Reshaping an Antibody Fv Against a Bacterial HIT Domain-Containing Protein

The target is a bacterial HIT domain-containing protein, a member of a family named for its histidine triad motif. The binder is an antibody Fv, made of a heavy-chain variable domain (HC) and a light-chain variable domain (LC). Structures and binding outcomes alike, however plausible, are computed here and not measured. Residues are numbered sequentially along each chain shown, not by an antibody scheme.

Target sequence: MEGEVKRFELHPRLAADCFVAGHFELSLLLLMNDARYPWFILVPQRADVSEIHQLSGALRQQLMSESAAVSEALAVGFSADKINIAALGNVVPQLHVHHIARFRDDPAWPAPVWGKFPAIHYVDDAQLAVIQRLIAHLPPEMLDRA

Starting design: VH: EVQLQQSGPELVKPGASVKMSCKASGYTFTSYTIHWVKQKPGQGLEWIGYINILIEDIKYNEKFKGKATLTSDKSSSTAYMELSSLTSEDSAVYYCARGLRMTYWGQGTLVTVSA VL: DIVMTQSPATLSVTPGDRVSLSCRASQSIGTQLHWYRQKSHESPRLLIKYVNELQSGIPSRFSGSGSGSDFTLSINSVEPEDVGVYYCQNKKDKIITFGSGTKLEIK

The predicted pose of the binder on its target:
């Protein structure tokens, strides 16, 4: 008999630090609460996944599809000079993949955004406009909005 | 071209079970959720549940828990629904529909429960 | 659980009329309100998503509006091919609810 399937649950720190924008077929889409950068995160909706290699081939292909869609939406919708992509799991072990629009005049350029400046939180629901701007450049069937 | 081809009509007796199929083509089967919807003759649409094949997540309308069972076969790109303990209230057309917003629909499977 | 109530149940119109179909949710549902049309002997078809966004291939005479718990689908000049039953639909907490339906007929 197969064992009980664990339910996916978003890590509490990601829930505290991010806004939920919606979900793809595989991943939750989050916006990091840092107004300095358009910074979106994909979290595969699978329990007990901390590393990319733990996903099946089909799941990895889907993750890459969702990542490419977010990256293109950032590049086009925000006129990014570069997209930085990283999965950094030392503090939050749940697999989560950062997608950050970078600009030659952004505060941390050319360095990674980590360890440079404290976050500047969105105010007055300004995050909603950022989320809608990204969604406007996603394939029309791909995301179910929050 | 996206297509969802559903199995043919079923005439069944009360108390029996029936299993119907929804065969997908024209897209990557595992990348999209499949929903199931009931429509009794001359009546509206009633959502039964979904199966997200990729993450193996299944959700049922409470009304259909214990009545409907959703499964899939990735190798044949086919989603299935089984209805158990059939009564006359289960006589309906049953649709499958693809995607988070149900953009593509199958043609429906007519189930008739008759003594 | 959310109940979606549509009115009127049947609407008989003349081609060229402007019509409005009402959908009311039993509680506030935000923007998770979508509209489908089912023609006789056909499967349902998505017309409008997220209250007011037309699905690809849907004529511009269709529009949607509303907020909270009260929503409207409008057709600014009805054509004979618009006959059918119109359903609103909500998704909340992964649960999907269809409205009772409005049948649109030509006089």
């Amino acid at each position: 008999m197969e064992g009980e399937v664990k339910r996916f649950e978003l890590h509490p720190r990601l829930a505290a630090d991010c806004f939920v924008a919606g979900h793809f077929e595989l991943s939750l889409l989050l916006l990091m609460n840092d107004a300095r950068y358009p910074w979106f995160i994909l979290v595969p909706q699978r329990a007990d996944v901390s590393e990319i290699h733990q996903l099946s081939g089909a799941l990895r292909q889907q993750l890459m599809s969702e990542s490419a869609a977010v990256s293109e939406a950032l590049a086009v919708g925000f006129s990014a000079d570069k997209i930085n992509i990283a999965a950094l799991g030392n503090v939050v072990p749940q697999l989560h993949v950062h997608h950050i629009a970078r600009f030659r005049d952004d505060p941390a350029w050319p360095a990674p955004v980590w360890g440079k400046f404290p976050a500047i939180h969105y105010v007055d629901d300004a995050q909603l406009a950022v989320i809608q701007r990204l969604i406007a450049h996603l394939p029309p069937e791909m995301l179910d909005r929050a | 071209e996206v297509q969802l081809q559903q199995s043919g009509p079923e005439l069944v007796k009360p108390g029996a079970s029936v299993k119907m199929s929804c065969k997908a083509s024209g897209y990557t089967f595992t990348s999209y959720t499949i929903h199931w919807v009931k429509q009794k003759p001359g009546q509206g649409l009633e959502w039964i549940g979904y199966i997200n094949i990729l993450i193996e997540d299944i959700k049922y309308n409470e009304k259909f828990k214990g009545k409907a069972t959703l499964t899939s076969d990735k190798s044949s790109s086919t989603a299935y629904m089984e209805l158990s303990s059939l009564t006359s209230e289960d006589s309906a057309v049953y649709y499958c529909a693809r995607g988070l917003r149900m953009t593509y629909w199958g043609q429906g499977t007519l189930v008739t429960v008759s003594a | 659980d959310i109940v979606m109530t549509q009115s009127p149940a049947t609407l008989s119109v003349t081609p060229g009329d402007r019509v409005s179909l009402s959908c009311r949710a039993s509680q506030s549902i935000g923007t998770q309100l979508h509209w489908y049309r089912q023609k006789s002997h056909e499967s349902p078809r998505l017309l409008i998503k997220y209250v007011n966004e037309l699905q690809s291939g849907i004529p511009s005479r269709f529009s949607g509006s509303g907020s909270g718990s009260d929503f409207t689908l409008s057709i600014n000049s009805v054509e004979p091919e618009d006959v059918g039953v119109y359903y609103c639909q909500n998704k909340k907490d992964k649960i999907i609810t269809f409205g009772s339906g409005t049948k649109l007929e030509i006089k």

The starting design sits across three neighbouring parts of the target: a strand and loop around His23 to Leu26, a helix carrying Leu59 and Gln62, and a loop from Pro139 to Ala146. In the heavy chain, HC Thr33 and HC Asn52 hydrogen-bond to target Glu25, HC Ser31 hydrogen-bonds to Gln62, and HC Leu54 and HC Ile55 cover the greasier ground around Leu26. HC Leu100, HC Arg101 and HC Thr103, in CDR-H3, reach His23, Glu25 and the 141–144 stretch. The light chain works mostly on the last loop: LC Gln32 and LC Tyr50 both hydrogen-bond to Asp144 and to the backbone of Arg145, LC Glu53 forms a salt bridge with Arg145, and LC Lys91 forms one with Asp144.

1. What happens when HC tyrosine 32 to arginine (CDR-H1), HC arginine 98 to glycine (CDR-H3) and LC tyrosine 50 to glutamate (CDR-L2) are made together? This mutant is predicted to be damaging, so the starting design remains the best design so far. LC Tyr50 had bonded to Asp144 and the backbone of Arg145 while resting against Arg145; LC Glu50 holds none of this. HC Arg32 gains a backbone hydrogen bond to Glu25, whereas HC Gly98 gives up only a slight contact with Glu141. The modelled pose also shifts, and HC Leu54 loses its packing against Glu25 and Leu26. A negative side chain is probably a poor stand-in for tyrosine beside acidic Asp144, but the three substitutions cannot be separated here.

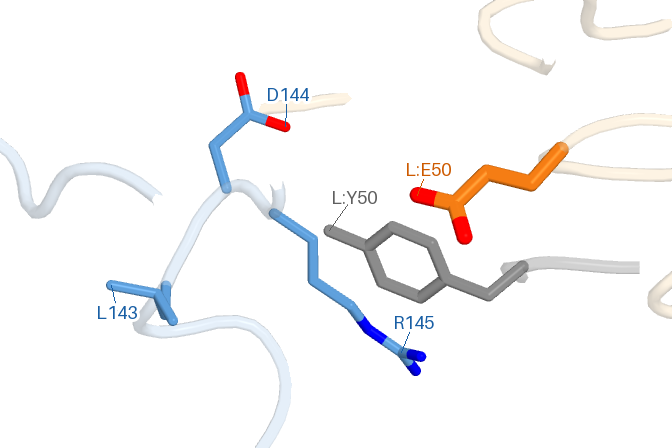
LC tyrosine 50 to glutamate, with the old side chain in gray, the new one in orange and target residues Leu143, Asp144 and Arg145 in blue. Here and below, any dashes link polar atoms that lie close in one sampled model; the description keeps to bonds found in a majority of the models.

2. Can the tip of CDR-H3 take a larger residue, with HC glycine 99 to isoleucine? The predicted effect is strongly negative, and the substitution is dropped. HC Gly99 makes no lasting contact with the target, so no lost bond accounts for the result. With isoleucine in its place, the model no longer settles on a trustworthy placement of the binder. A plausible reason is size: glycine has no side chain, and a bulky, branched one may not fit in this part of the loop.

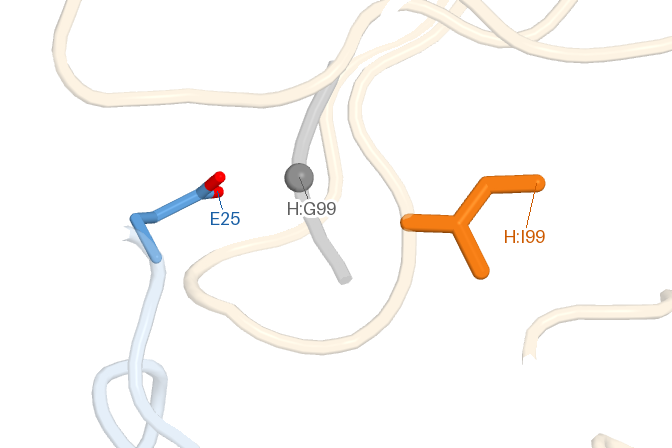
HC glycine 99 to isoleucine, laid onto the earlier design's pose, near target residue Glu25.

3. What does HC tyrosine 32 to histidine do in CDR-H1? It is predicted to be advantageous, and this mutant becomes the best design so far. The contacts say little about why: tyrosine grazes target Glu25, and histidine does the same. Histidine is smaller and more polar than tyrosine, which may suit this spot near an acidic residue, but that is only an inference.

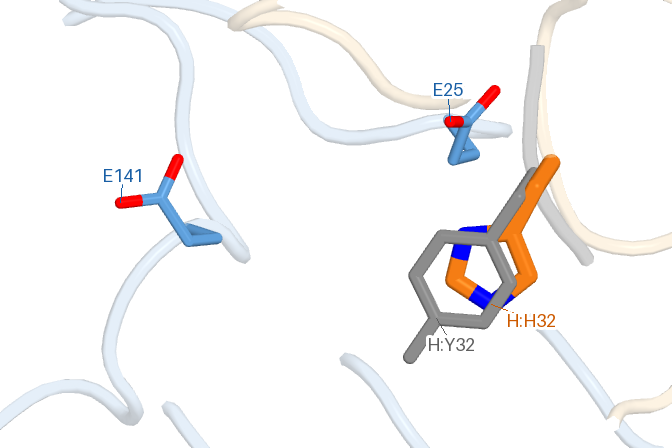
HC tyrosine 32 to histidine, with target residues Glu25 and Glu141.

4. Is one positive side chain as good as another in CDR-L3, when LC lysine 91 becomes arginine? Here the substitution is predicted to be damaging, and lysine stays. LC Lys91 forms a salt bridge with Asp144, lies against it, and hydrogen-bonds to His23. LC Arg91 keeps only the salt bridge. Nearby, LC Lys94 picks up contacts with His23 and Gln45, but HC Arg101 loses its own salt bridge with Asp144. Arginine is larger than lysine, so matching the charge may not be enough to preserve the surrounding arrangement.

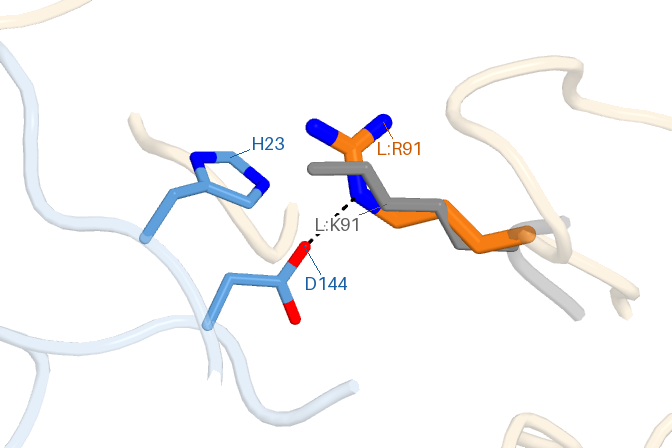
LC lysine 91 to arginine, with target residues His23 and Asp144.

5. What if a greasy residue in the middle of CDR-H3 turns acidic, with HC leucine 100 to glutamate? The mutant is predicted to be tolerated, with no clear change either way, and it is not carried forward. HC Leu100 lies against His23, Phe24, Glu25 and Asp144. HC Glu100 touches only Asp144, where two negative charges come close together. LC Tyr50 also loses its hydrogen bond to Asp144, and LC Lys91 its contact with His23, while HC Asn52 moves against Glu25. On these contacts a penalty would seem likely, so they do not explain the neutral prediction.

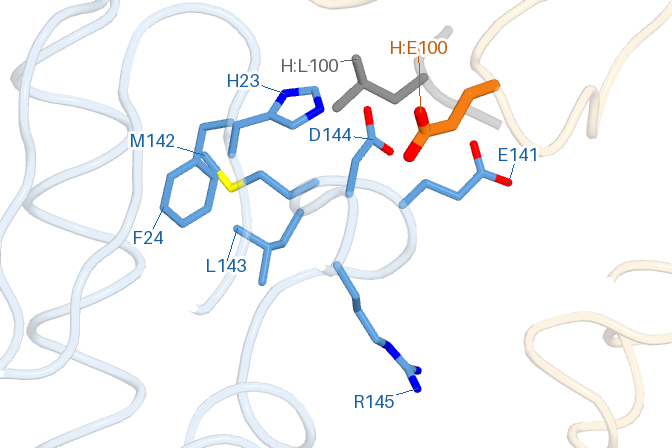
HC leucine 100 to glutamate, with target residues His23, Phe24, Glu141, Met142, Leu143, Asp144 and Arg145.

6. Can an uncharged polar residue do the work of LC tyrosine 50, when it is changed to glutamine? The predicted effect is negative, and large; tyrosine is kept. The tyrosine hydrogen-bonds to Asp144 and to the backbone of Arg145, and its side chain rests on Arg145. With glutamine, the model finds no placement it can rely on, so there are no new contacts to interpret. Glutamine can form hydrogen bonds but has no aromatic ring, which suggests that polarity alone does not replace tyrosine here.

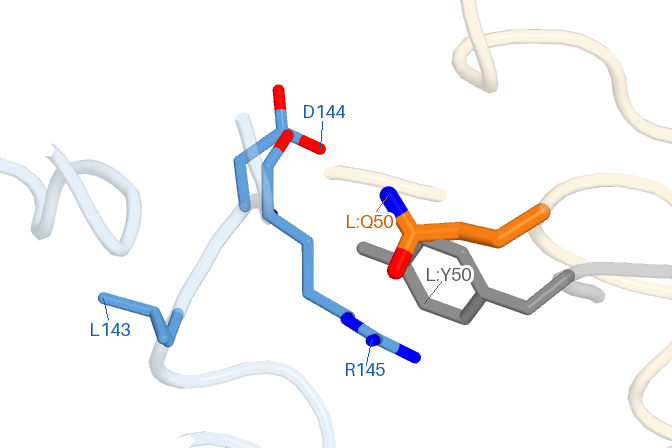
LC tyrosine 50 to glutamine, with target residues Leu143, Asp144 and Arg145.

7. How does the best design so far respond to HC threonine 33 to lysine (CDR-H1), LC glutamine 32 to asparagine (CDR-L1) and LC tyrosine 50 to tryptophan (CDR-L2), all at once? Together they are predicted to be severely damaging, and none is kept. HC Lys33 retains the backbone hydrogen bond to Glu25 and trades the side-chain one for a salt bridge. On the light chain, however, LC Asn32 loses the hydrogen bonds that glutamine made to Asp144 and the backbone of Arg145, and LC Trp50 still covers Arg145 but makes neither of tyrosine's hydrogen bonds. The shorter asparagine may simply not reach. Which substitution costs most remains unknown.

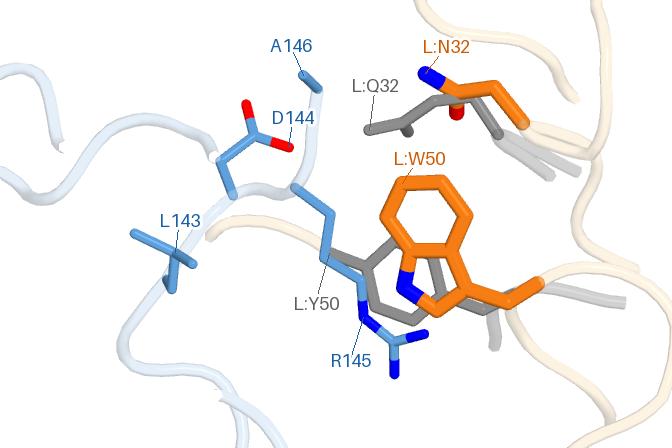
LC tyrosine 50 to tryptophan and LC glutamine 32 to asparagine, with target residues Leu143, Asp144, Arg145 and Ala146.

8. What comes of combining HC phenylalanine 29 to serine (CDR-H1), HC arginine 101 to leucine (CDR-H3) and LC lysine 91 to arginine (CDR-L3)? The predicted effect is positive, and all three substitutions go forward in the new best design so far. HC residue 29 has no lasting target contact before or after. HC Arg101 gives up a salt bridge with Asp144, and HC Leu101 only brushes Glu141. LC Arg91 keeps its salt bridge with Asp144 but not lysine's other contacts. As the pose shifts, HC Ser31 and the backbone of HC His32 hydrogen-bond to Glu25, and HC Thr30 meets Pro139, while HC Leu54 loses Glu25 and Leu26. LC lysine 91 to arginine was unfavourable alone in the earlier background, so the gain depends on its companions; perhaps removing one of two positive side chains near Asp144 eases crowding.

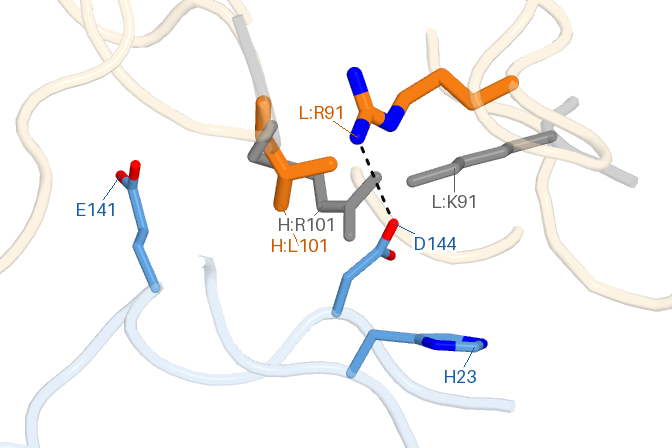
LC lysine 91 to arginine and HC arginine 101 to leucine, with target residues His23, Glu141 and Asp144.

9. What follows from HC isoleucine 55 to leucine (CDR-H2), HC leucine 101 to valine (CDR-H3) and LC arginine 91 to glutamate (CDR-L3)? This mutant is predicted to be highly damaging, and the best design so far is unchanged. HC Leu55 keeps isoleucine's contacts with Leu26, Leu59 and Gln62 and adds Glu25, so it looks harmless on contacts alone. HC Val101 has only a glancing contact, now with Asp144. LC Glu91 replaces a salt bridge with a negative charge facing the negative Asp144, and HC Thr103 loses its hydrogen bond to Glu141. The charge reversal is the likeliest source of trouble, though this combination cannot prove it.

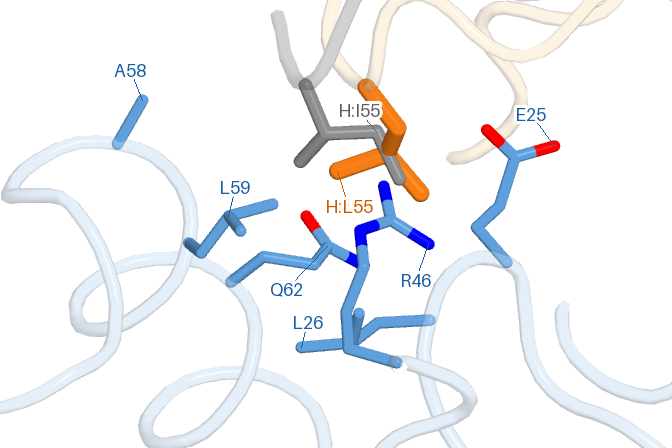
HC isoleucine 55 to leucine, with target residues Glu25, Leu26, Arg46, Ala58, Leu59 and Gln62.

10. Does CDR-H1 need its serine side chain, or will HC serine 31 to glycine serve? The glycine is predicted to be advantageous, and it is carried forward in a new best design so far. The substitution removes a hydrogen bond to Glu25, leaving only a faint contact there. Elsewhere, HC Leu100 now covers His23 and Phe24, and HC Leu101 gains contact with Asp144, while HC Thr30 leaves Pro139 and HC Leu54 leaves Gln62. Perhaps the smaller residue lets the binder settle so that the CDR-H3 leucines are better used.

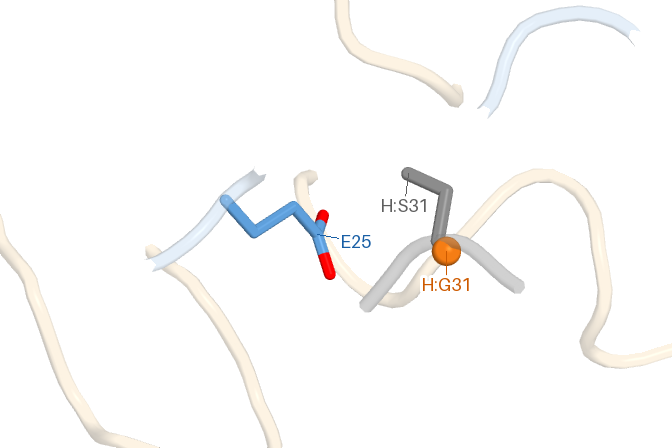
HC serine 31 to glycine, with target residue Glu25.

11. What do HC glycine 31 to serine, which reverses the last substitution, HC leucine 101 to serine and LC tyrosine 50 to phenylalanine do together? The predicted effect is negative by a wide margin, and all three are discarded. HC Ser31 recovers its hydrogen bond to Glu25. HC Ser101 only skims Glu141 and Asp144, which leucine had covered, and HC Leu100 loses His23 and Phe24. LC Phe50 still lies against Asp144 and Arg145, and its backbone hydrogen-bonds to Arg145, but both hydrogen bonds from tyrosine's side chain are gone. Phenylalanine has the ring without the hydroxyl, which may matter here; the blame still has to be shared.

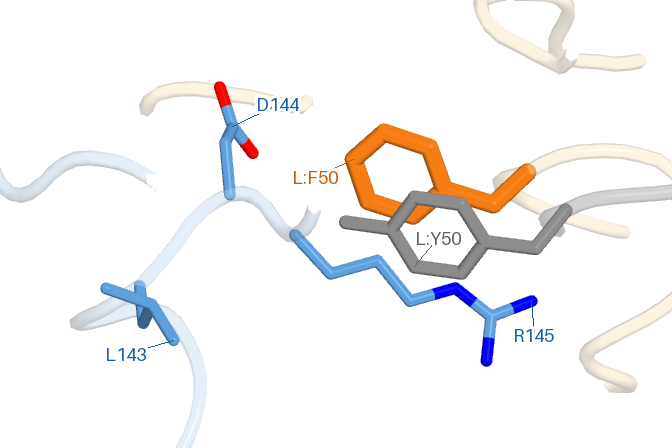
LC tyrosine 50 to phenylalanine, with target residues Leu143, Asp144 and Arg145.

12. Would a small residue that has a hydroxyl suffice, with LC tyrosine 50 to threonine? Alone, this substitution is predicted to be damaging, and tyrosine remains. LC Thr50 still touches Arg145 but loses the hydrogen bonds to Asp144 and the backbone of Arg145. Two more distant contacts also vanish: the salt bridge between HC Asp57 and Arg46, and the hydrogen bond from LC Lys94 to Gln45. Threonine is probably too small to span the distance that tyrosine covers.

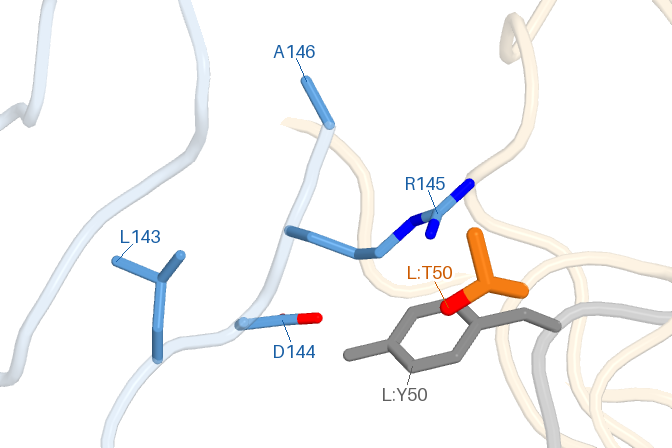
LC tyrosine 50 to threonine, with target residues Leu143, Asp144, Arg145 and Ala146.

13. Is histidine special at HC position 32, or will asparagine do, with HC histidine 32 to asparagine? The change is predicted to be tolerated, with binding essentially level, so histidine is retained. Either residue hydrogen-bonds to Glu25 through its backbone. Since that bond does not come from the side chain, exchanging one modest polar side chain for another may matter little.

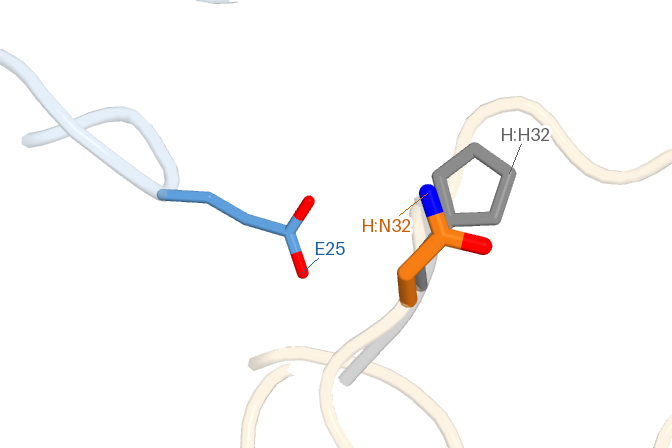
HC histidine 32 to asparagine, with target residue Glu25.

14. How much does side-chain shape matter in CDR-H3, when HC leucine 101 becomes isoleucine? It is predicted to be damaging, and leucine stays in the best design so far. HC Leu101 rests against Glu141 and Asp144, while HC Ile101 has only marginal contact with Asp144. HC Thr103 also loses its hydrogen bond to Glu141, and both HC Leu100 and LC Lys94 lose contact with His23. The two residues are equally greasy and equal in size, so the difference in branching is the likely cause.

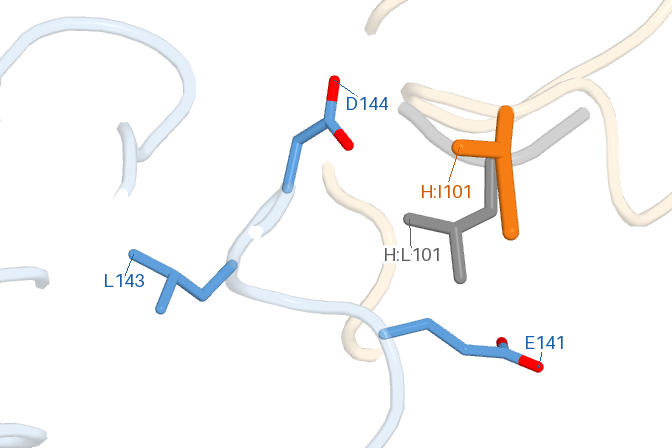
HC leucine 101 to isoleucine, with target residues Glu141, Leu143 and Asp144.

15. What do HC histidine 32 to asparagine, HC isoleucine 58 to leucine (CDR-H2) and LC isoleucine 95 to threonine (CDR-L3) do as a set? The mutant is predicted to be neutral, and nothing is carried forward. HC Asn32 keeps the backbone hydrogen bond to Glu25. Positions HC 58 and LC 95 have no lasting target contact with either residue, which fits the lack of any clear effect.

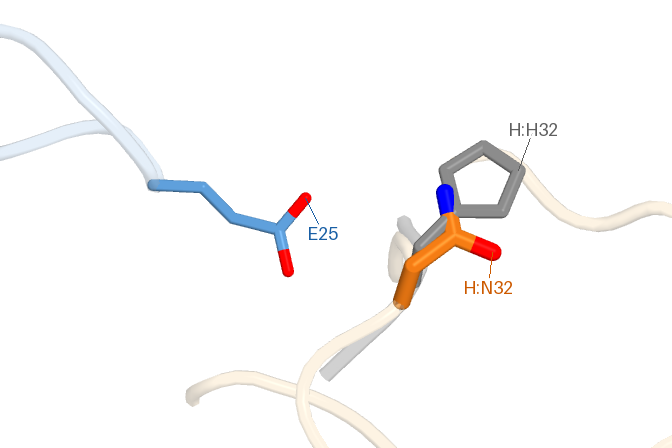
HC histidine 32 to asparagine, with target residue Glu25.

16. And HC isoleucine 58 to leucine alone? Predicted binding again stays about level, so this substitution is tolerated but not adopted. Isoleucine has no lasting contact with the target, whereas HC Leu58 reaches Met1 and Gly3, and HC Glu56 also touches Met1. These added contacts bring no visible predicted benefit, and the contacts themselves do not show why.

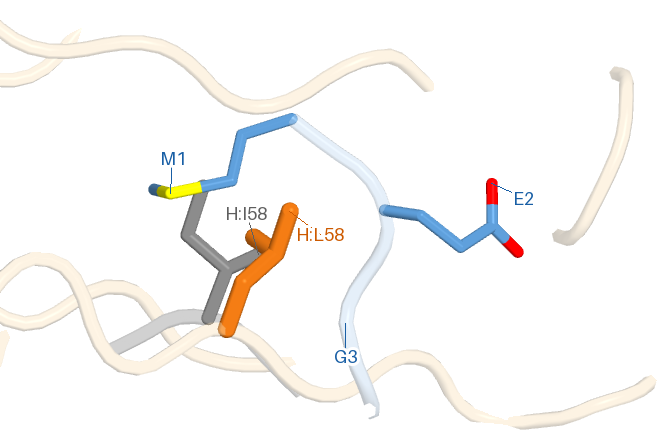
HC isoleucine 58 to leucine, with target residues Met1, Glu2 and Gly3.

The overall best is therefore the mutant that first carried HC glycine 31. It differs from the starting design by HC serine 29, glycine 31, histidine 32 and leucine 101, and by LC arginine 91. Its predicted binding is far better than the starting design's, and its modelled interface is confident.

Final design: VH: EVQLQQSGPELVKPGASVKMSCKASGYTSTGHTIHWVKQKPGQGLEWIGYINILIEDIKYNEKFKGKATLTSDKSSSTAYMELSSLTSEDSAVYYCARGLLMTYWGQGTLVTVSA VL: DIVMTQSPATLSVTPGDRVSLSCRASQSIGTQLHWYRQKSHESPRLLIKYVNELQSGIPSRFSGSGSGSDFTLSINSVEPEDVGVYYCQNRKDKIITFGSGTKLEIK

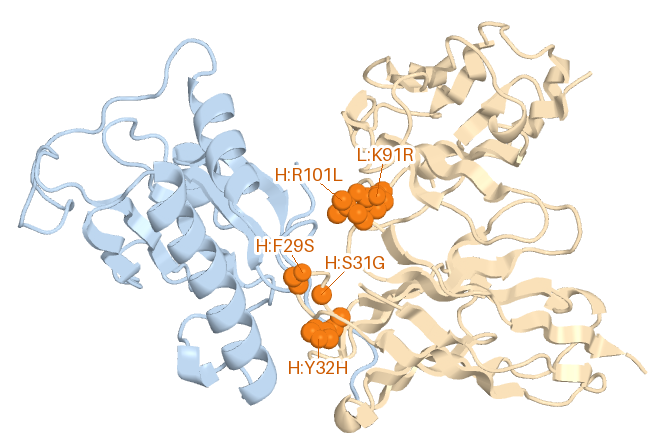
The whole final complex, with the target in pale blue, the binder in pale orange and the side chains that differ from the start as orange spheres.

What does this target want from a binder? The predictions favor a light chain that grips the Asp144–Arg145 loop, with tyrosine at LC 50 as the clearest requirement. Glutamine and threonine each fail there alone, and glutamate, tryptophan and phenylalanine appear only in combinations that fare badly. The position seems to want both an aromatic ring and a hydroxyl. At LC 91, a positive side chain facing Asp144 is favored; whether lysine or arginine is better appears to depend on the surroundings, and glutamate is best avoided, though it was tried only in company.

In CDR-H3, the predictions favor leucine at HC 101 over isoleucine, with valine and serine also doing poorly in combinations. Glycine at HC 99 should stay, at least in preference to isoleucine. Leucine at HC 100 covers His23 and Phe24 in the final model, yet glutamate was tolerated there in an earlier background, so its importance is uncertain. In CDR-H1, small or modest residues suit the ground near Glu25: glycine at HC 31, and histidine or asparagine at HC 32. HC Thr33 and LC Gln32 make hydrogen bonds worth keeping, though neither was tested alone. Finally, a new contact is no guarantee of a gain, and a lost one no guarantee of harm, so each substitution is best judged by the whole interface.